# Reshaping a nanobody against a gamma-glutamylcyclotransferase

The starting design was a nanobody seated against helices and neighbouring loops of a gamma-glutamylcyclotransferase from Campylobacterota, possibly a single domain of the enzyme. All structures and binding effects described here were computed, not measured. Residues are numbered sequentially along each chain, without an antibody numbering scheme.

Target sequence: MRKEYLFVYGTLKRDFNHPMHKILEKYALFAGEGFVYGKLYKISWYPGLKLSLHKKDKVYGEVYLLKNPKKVFEILDRYEECSKRFSVKEYKRVKIYISTPRIKLKGWIYKYIKKTSANLRINSGVF

Starting nanobody: QVQLQESGGGLVQPGGSLRLSCAASGTSFLGFVVGWYRQAPGKERELVASIIPGDFIYYAESVEGRFTISRDNVKNTLYLQMNSLKPEDTAMYYCRDDEHRSWGQGTQVTVSS

Computed backbone of the complex, before any changes:
């Protein structure tokens, strides 16, 4: 059985206390903190991530080992497709390398796919 | 800026029941992720129950089996049926969804003899 990891950097983080985090509590195990190379933006009450090739651009977040990847992605992909913010899709799920203190992991993220503005960037890379 | 309107609270004896309602205005709709929260005096606000896409319903351990969350999309209303109420359920109850991020005034539930 192949291990699947999910990296979350916004409202799905455990301390944000969004109800959707309860899906991770049920179907996943916290596997630690990490970062990806990217730029973080404030979209609204929630952030969006754009991938970056520059090593200076880091977005910090949490890594989860999915006990039931099919169920988790069924729920999370539907949540992103049923956007209440606009009638259009805002995120795409992609697989990338995630840096952790001990190793690099290949795992999933939800990257933001709409236009962003430099003045909305969260320069710390932490939401 | 627009909040949801909570109602249905009151004073009940232990073992009693209440049904809370949460309504969006006629010009706005409940979002897909919606939940009930409560805040007891001197405590932090906690998620009590939530409806999440994919037929997932979350209940806090302290209320599971006693409370039932439901929504009526025709009436645009969220409900919380609270049975077998205990003194520790005493709190101000709030609803919130992703379309209504501001907290409303809430509805007080008091369980005492």
């Amino acid at each position: 059985m192949r291990k699947e990891y999910l990296f979350v950097y916004g409202t799905l983080k455990r301390d944000f206390n969004h109800p959707m985090h309860k899906i991770l509590e049920k179907y996943a195990l916290f596997a630690g903190e990490g970062f990806v190379y990217g730029k973080l933006y404030k979209i609204s009450w929630y952030p969006g991530l754009k991938l970056s090739l520059h090593k200076k651009d880091k977005v910090y977040g949490e890594v989860y080992l999915l006990k039931n990847p099919k169920k988790v992605f069924e729920i999370l992909d539907r949540y992103e497709e049923c956007s209440k913010r606009f009638s259009v899709k805002e995120y795409k799920r992609v697989k990338i390398y995630i840096s952790t203190p001990r190793i690099k992991l290949k795992g999933w993220i939800y990257k933001y796919i709409k236009k962003t503005s430099a003045n909305l960037r969260i320069n710390s890379g932490v939401f | 800026q627009v909040q949801l309107q909570e109602s249905g609270g009151g004073l009940v004896q232990p073992g009693g029941s209440l049904r809370l309602s949460c309504a969006a205005s006629g010009t706005s709709f409940l979002g897909f992720v919606v939940g009930w929260y409560r805040q007891a005096p001197g405590k932090e606000r906690e998620l009590v129950a939530s409806i999440i896409p994919g037929d997932f319903i979350y209940y806090a351990e302290s209320v599971e089996g006693r409370f039932t969350i439901s929504r009526d999309n025709v009436k645009n209303t969220l409900y919380l049926q609270m049975n077998s109420l205990k003194p520790e359920d005493t709190a101000m109850y709030y609803c919130r969804d992703d379309e209504h991020r501001s907290w409303g005034q809430g509805t007080q539930v008091t369980v005492s003899s």

In CDR1, the binder's Val33 lay against the target's His18, Pro19, Met20 and Tyr79, while Phe32 reached the target's Cys82. CDR2 covered a helical stretch of the target, with Ser50 on Pro19, Ile52 on Pro19, Met20 and Ile23, Phe56 on Ile23, Lys26 and Tyr27, and Tyr58 on Lys22. The binder's framework Leu47 also touched Pro19 and Lys22. In CDR3, Asp98 hydrogen-bonded to the target's His18 and Tyr79, and both Asp98 and Arg101 rested on the target's Trp45.

Each candidate was built from the best design so far, called the template, and compared with it.

## 1. F56G+Y58V

Against the target, F56G+Y58V made for a far worse predicted binder. In the template's CDR2, Phe56 had covered the target's Ile23, Lys26 and Tyr27, and Tyr58 had lain along its Lys22. The candidate could not be placed with confidence. Removing both rings probably left that helix poorly covered, although their separate contributions were unresolved.

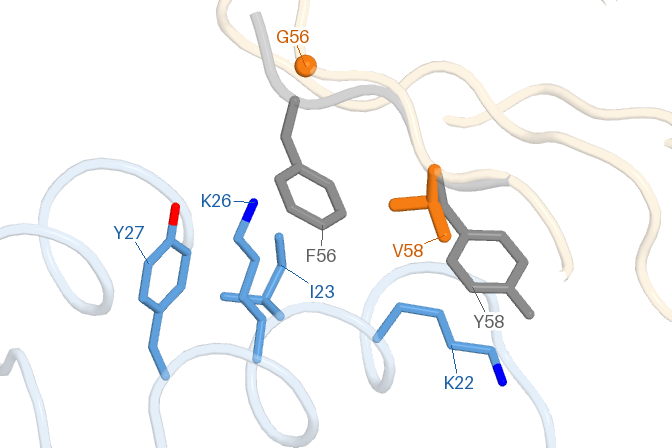
F56G+Y58V laid onto the template's pose, with old side chains in gray, new ones in orange and the target's Lys22, Ile23, Lys26 and Tyr27 in blue. The close-ups each come from a single predicted structure, whose polar contacts are dashed; the text goes by what most predictions agree on, which may be fewer bonds.

## 2. F56D

Carrying F56D alone, the modelled complex appeared far less stable than the template's, and no reliable pose emerged. An aspartate might seem a good partner for the target's Lys26, but the phenyl ring had also covered Ile23 and Tyr27. This patch apparently needed nonpolar surface that a short, charged side chain could not supply.

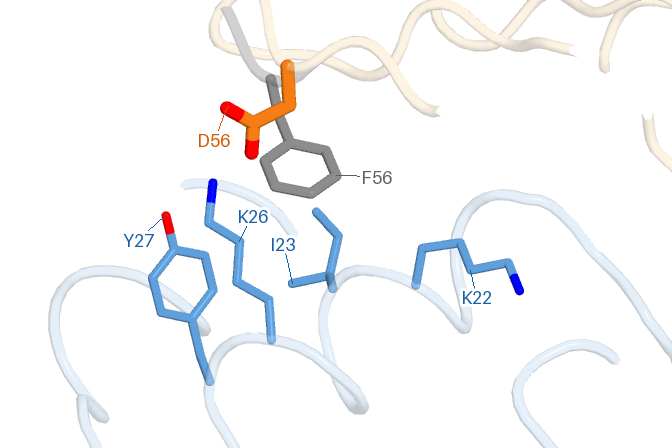
F56D beside the target's Lys22, Ile23, Lys26 and Tyr27.

## 3. D98Y+R101Y

For D98Y+R101Y, the computed call was far worse. These CDR3 substitutions removed the carboxylate that bonded to the target's His18 and Tyr79, along with the arginine lying on its Trp45. Tyrosine can both stack and hydrogen-bond, but with a different reach and geometry, and the candidate found no convincing pose.

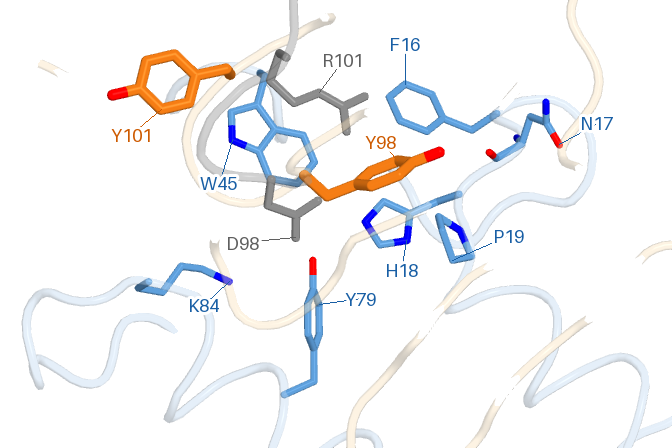
D98Y+R101Y among the target's His18, Pro19, Trp45 and Tyr79.

## 4. F32I

With F32I, the template was expected to remain the better binder. The shorter, branched isoleucine lost Phe32's contact with the target's Cys82 and found no lasting replacement. Elsewhere, the binder's Asp98 gave up its bond to His18 and its packing on Trp45. New contacts formed, from Pro53 to the target's Tyr79, Asp98 to Pro19 and the Glu99 backbone to Trp45, but apparently did not compensate.

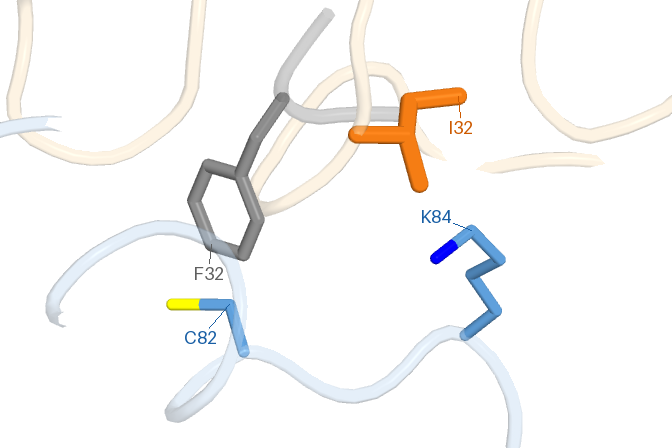
F32I near the target's Cys82 and Lys84.

## 5. Y58L+D98N

Y58L+D98N gave a much poorer predicted binder, with no dependable pose. Leucine replaced the CDR2 ring lying on the target's Lys22, and asparagine neutralised the CDR3 carboxylate bonded to its His18 and Tyr79. Asparagine keeps aspartate's size but exchanges an acceptor for a donor, so the lost charge, the altered bonding or the missing ring could each have mattered.

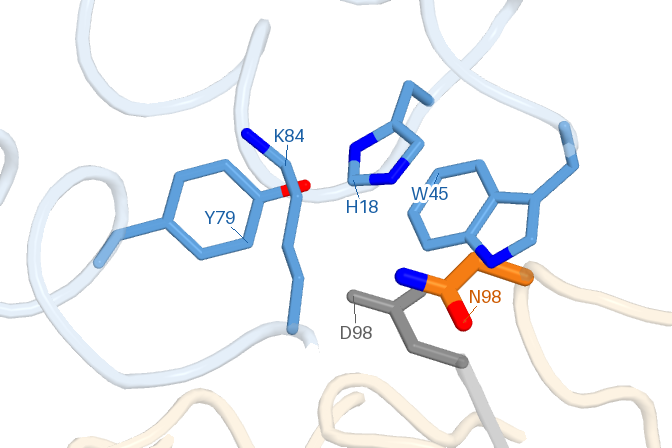
D98N near the target's His18, Trp45 and Tyr79.

## 6. F32L+F56M

With F32L+F56M, the complex was predicted to be less stable than the template's. In CDR1, Leu32 left the target's Cys82 and only grazed Lys84 and Arg85. In CDR2, Met56 kept the target's Ile23 and Lys26 but lost Tyr27. Methionine thus preserved part of the packing, in a defined pose that the aspartate candidate had lacked. Either loss could have contributed to the decline.

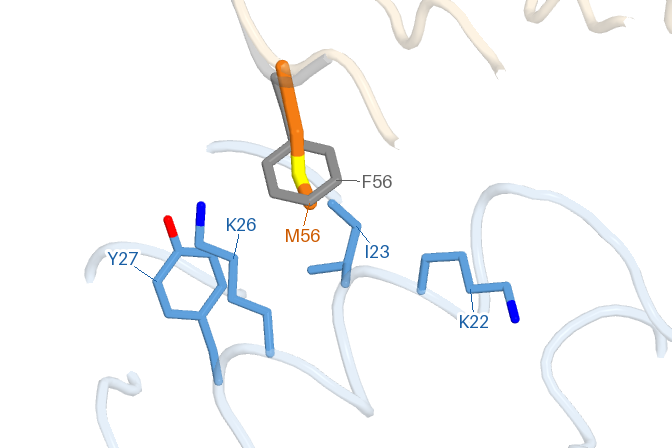
F56M against the target's Lys22, Ile23, Lys26 and Tyr27.

## 7. G54Y+Y58F

The prediction for G54Y+Y58F was far worse. In CDR2, Gly54 had only brushed the target's Lys71 and Arg78, while Tyr58 lay on Lys22. Phenylalanine kept the ring at 58, yet the pose became uncertain. A bulky residue at 54 may have crowded the interface or strained the loop, though the missing hydroxyl at 58 could not be excluded.

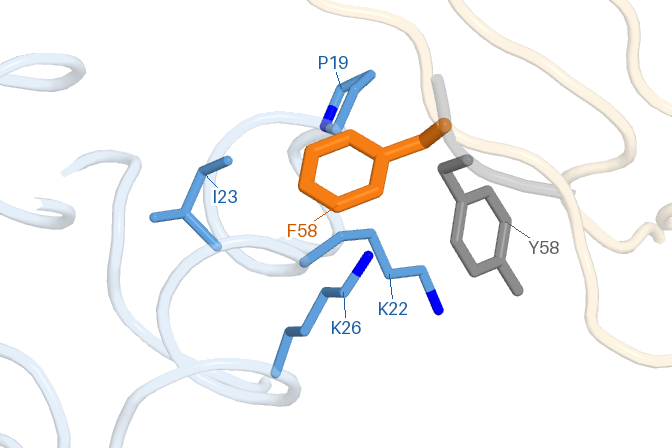
Y58F beside the target's Pro19, Lys22, Ile23 and Lys26.

## 8. D98Y+R101Q

Had D98Y+R101Q gone ahead, the template would have been much the better binder by prediction. The candidate again lacked the carboxylate facing the target's His18 and Tyr79, and again had no trustworthy pose. Glutamine at 101, shorter than arginine and neutral, could not offer the target's Trp45 a cation to lie against, and did no more than tyrosine to rescue the pairing.

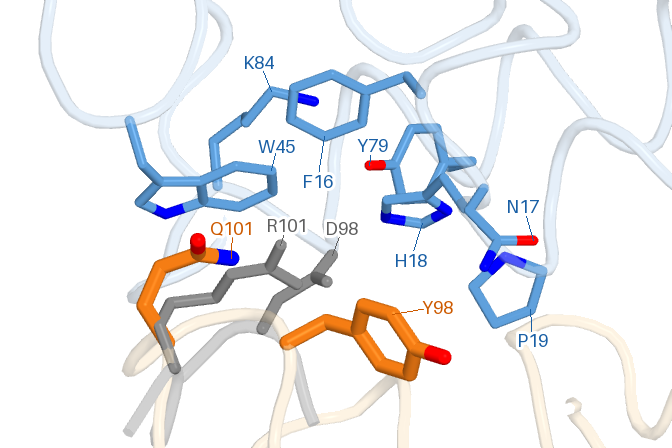
D98Y+R101Q among the target's His18, Pro19, Trp45 and Tyr79.

## 9. P53I+D98F

P53I+D98F made for a worse binder in the calculations. In CDR2, Pro53 had barely reached the target's Met20 and Ile75, whereas Ile53 packed on Arg78 and Tyr79. In CDR3, Phe98 lay on the target's His18 and Pro19, but the hydrogen bonds to His18 and Tyr79 and the Trp45 contact were gone. Those losses plausibly outweighed the new packing.

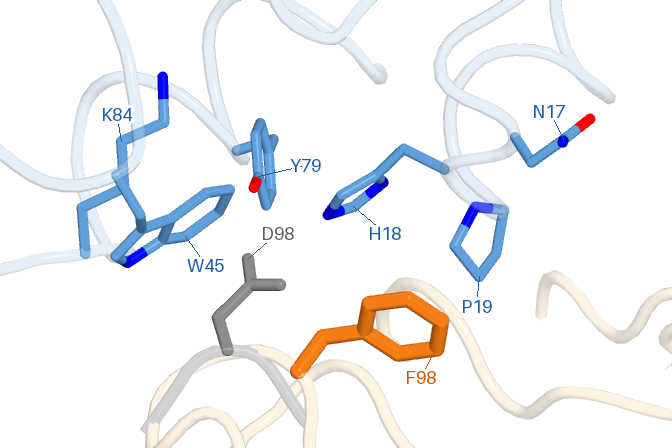
D98F near the target's His18, Pro19, Trp45 and Tyr79.

## 10. S50H+R101Y

Carrying S50H+R101Y, the predicted complex looked far less stable than the template's and had no settled pose. The small Ser50 of CDR2 had sat directly on the target's Pro19, perhaps leaving no room for a histidine ring. The arginine on the target's Trp45 was lost as well, so neither substitution could be singled out.

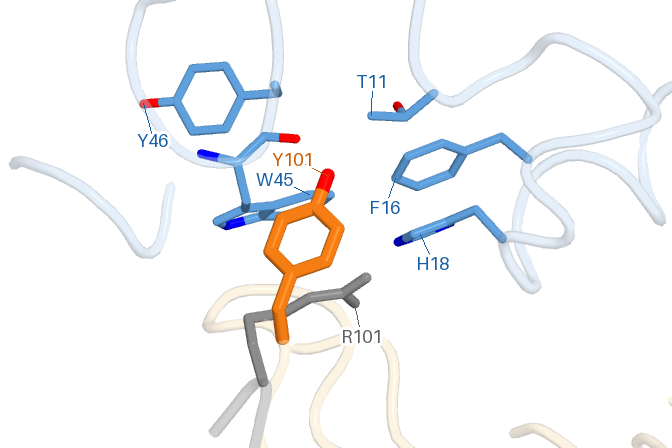
R101Y laid onto the template's pose, near the target's Phe16, His18, Trp45 and Tyr46.

## 11. Y58V+R101H

For Y58V+R101H, the modelled verdict was far worse, again without a reliable placement. Valine offered the target's Lys22 less surface than tyrosine had, and histidine is a short, mostly neutral stand-in for the arginine on its Trp45. Every replacement of the binder's Tyr58 or Arg101 had now fared badly, but always alongside another substitution.

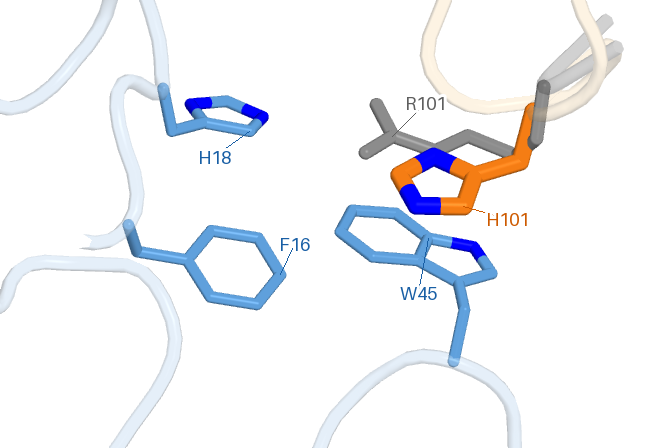
R101H beside the target's Phe16, His18 and Trp45.

## 12. G31Q+V33L

With G31Q+V33L, the template was predicted to stay far ahead. In CDR1, Gly31 had made no steady contact, whereas Val33 sat among the target's His18, Pro19, Met20 and Tyr79. The candidate could not be positioned with any certainty. Leucine may have overfilled a snug site, or the loop may have needed the glycine's flexibility.

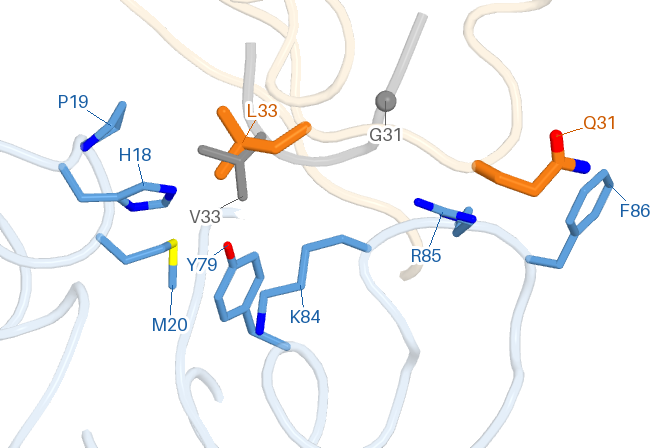
G31Q+V33L near the target's His18, Pro19, Met20, Tyr79 and Arg85.

## 13. I52A

I52A yielded a far worse predicted binder, lacking a credible pose. This CDR2 isoleucine had spanned the target's Pro19, Met20 and Ile23, a thoroughly hydrophobic patch. As the only change, it pointed directly to the importance of that side chain, whose trimming to a methyl probably left a gap in the interface.

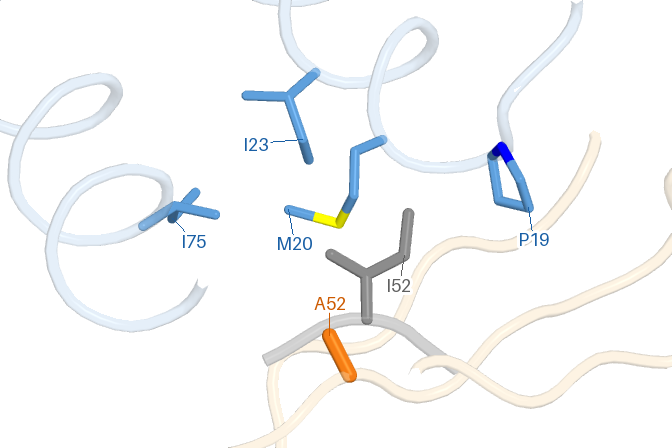
I52A facing the target's Pro19, Met20, Ile23 and Ile75.

## 14. F32P+P53V

Carrying F32P+P53V, the modelled complex appeared more stable than the template's. In CDR1, Pro32 kept the contact with the target's Cys82 that isoleucine and leucine had lost. In CDR2, Val53 replaced proline's glancing contacts with packing on the target's Ile75, Arg78 and Tyr79.

Isoleucine at 53 had reached the same helix, but in a candidate that lacked Asp98. Here the added packing probably helped, and proline may have steadied CDR1, though neither substitution was tested alone. This candidate became the template.

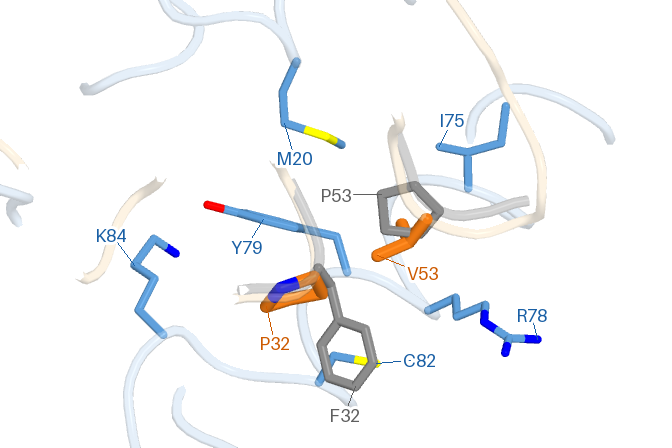
F32P+P53V beside the target's Ile75, Arg78, Tyr79 and Cys82.

## 15. E99D

For E99D, the computed call was better. In CDR3, Glu99 had only skimmed the target's Arg85. Asp99 hydrogen-bonded to the target's His18 and Tyr79, made a backbone hydrogen bond to Trp45, and packed on Trp45 and Tyr79. It took over from the binder's Asp98, which lost both hydrogen bonds and its Trp45 contact.

The binder also gained packing from Pro32 to the target's Tyr79, Val33 to His18 and Phe56 to Lys22. Shortening the side chain by one methylene seemed to seat a carboxylate more favourably and let the other loops settle closer. The substitution was carried forward into the template.

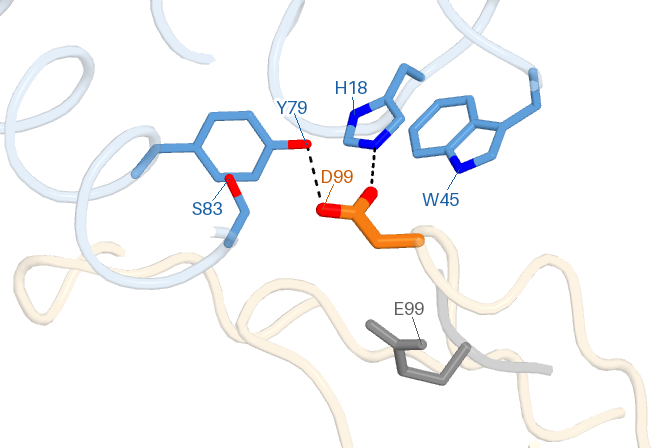
E99D with the old binder laid onto the new pose, near the target's His18, Trp45, Tyr79 and Ser83.

## 16. V33A+D99F

With V33A+D99F, the new template was expected to be the far better binder. Ala33 only grazed the target's Met20 and Tyr79, giving up valine's hold on His18 and Pro19. Phe99 lay on the target's Cys82 and Ser83 and made none of aspartate's hydrogen bonds, while the binder's Ile52 slipped off Pro19. The central packing and the polar anchor were lost together, so their costs could not be separated.

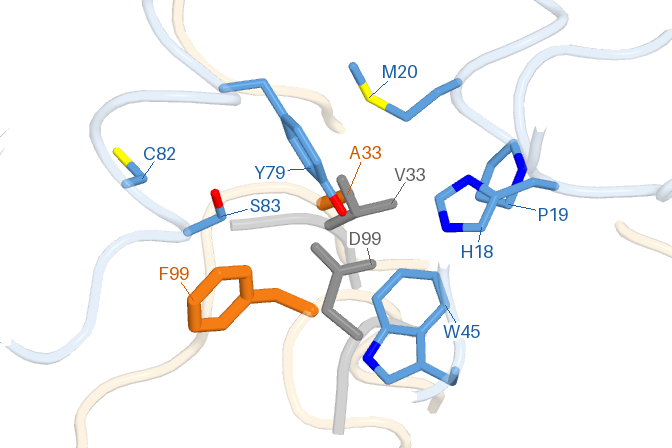
V33A+D99F among the target's His18, Met20, Trp45, Tyr79, Cys82 and Ser83.

## 17. P32M+V33Y

P32M+V33Y made for a far worse predicted binder, with no secure pose. In the template's CDR1, Pro32 had rested on the target's Tyr79, Cys82 and Ser83, and Val33 on His18, Pro19, Met20 and Tyr79. Tyrosine was probably too large for the valine's site, while methionine removed proline's backbone constraint.

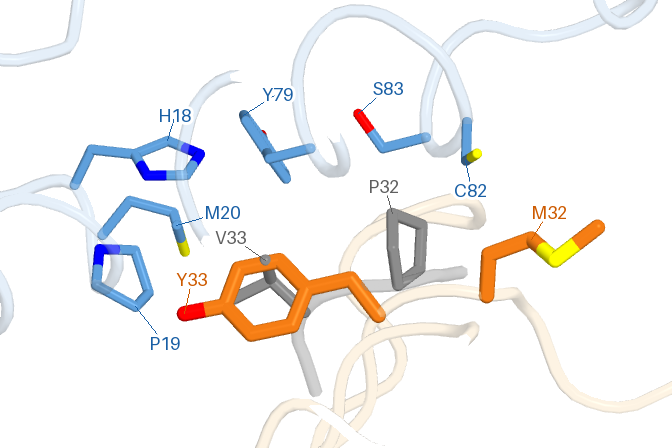
P32M+V33Y beside the target's His18, Pro19, Met20, Tyr79, Cys82 and Ser83.

## What this target wants from a binder

The best design was candidate 15, carrying F32P+P53V+E99D. It was predicted to bind far better than the starting nanobody, through a confidently modelled interface.

Final nanobody: QVQLQESGGGLVQPGGSLRLSCAASGTSFLGPVVGWYRQAPGKERELVASIIVGDFIYYAESVEGRFTISRDNVKNTLYLQMNSLKPEDTAMYYCRDDDHRSWGQGTQVTVSS

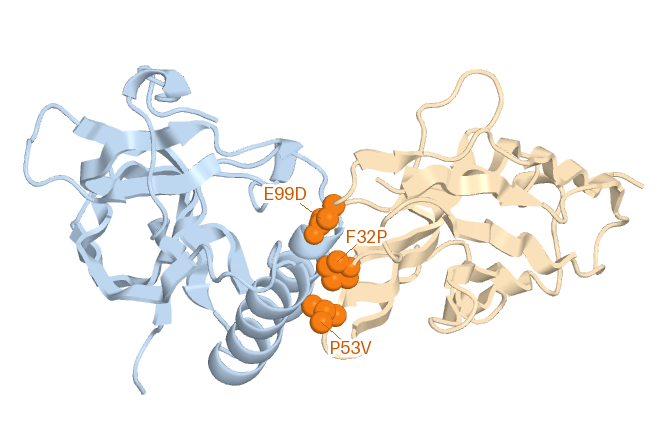
The whole final complex, with the target in pale blue, the binder in pale orange and the side chains that differ from the start as orange spheres.

The predictions favoured nonpolar cover for the target's helices. Single substitutions supported a substantial aliphatic residue at binder position 52, over Pro19, Met20 and Ile23, and an aromatic ring at 56, over Ile23, Lys26 and Tyr27. Valine seemed the right size at 33, since larger and smaller replacements all fared badly, albeit in pairs. Pro32 and Val53 together suited the target's helix around Arg78, Tyr79 and Cys82.

They also favoured a short carboxylate bonded to the target's His18 and Tyr79, beside Trp45. Aspartate at 99 filled that role best, with Asp98 remaining against the target's His18 and Pro19. The binder's Tyr58 on Lys22 and Arg101 on Trp45 looked worth keeping, though neither was varied alone.

The changes to avoid, on these predictions, were trimming Ile52, placing a charge at 56, and exchanging the bonded aspartate for an aromatic ring. Added bulk at 33, 50 or 54 was also suspect, while isoleucine and leucine at 32 both left the target's Cys82 uncovered.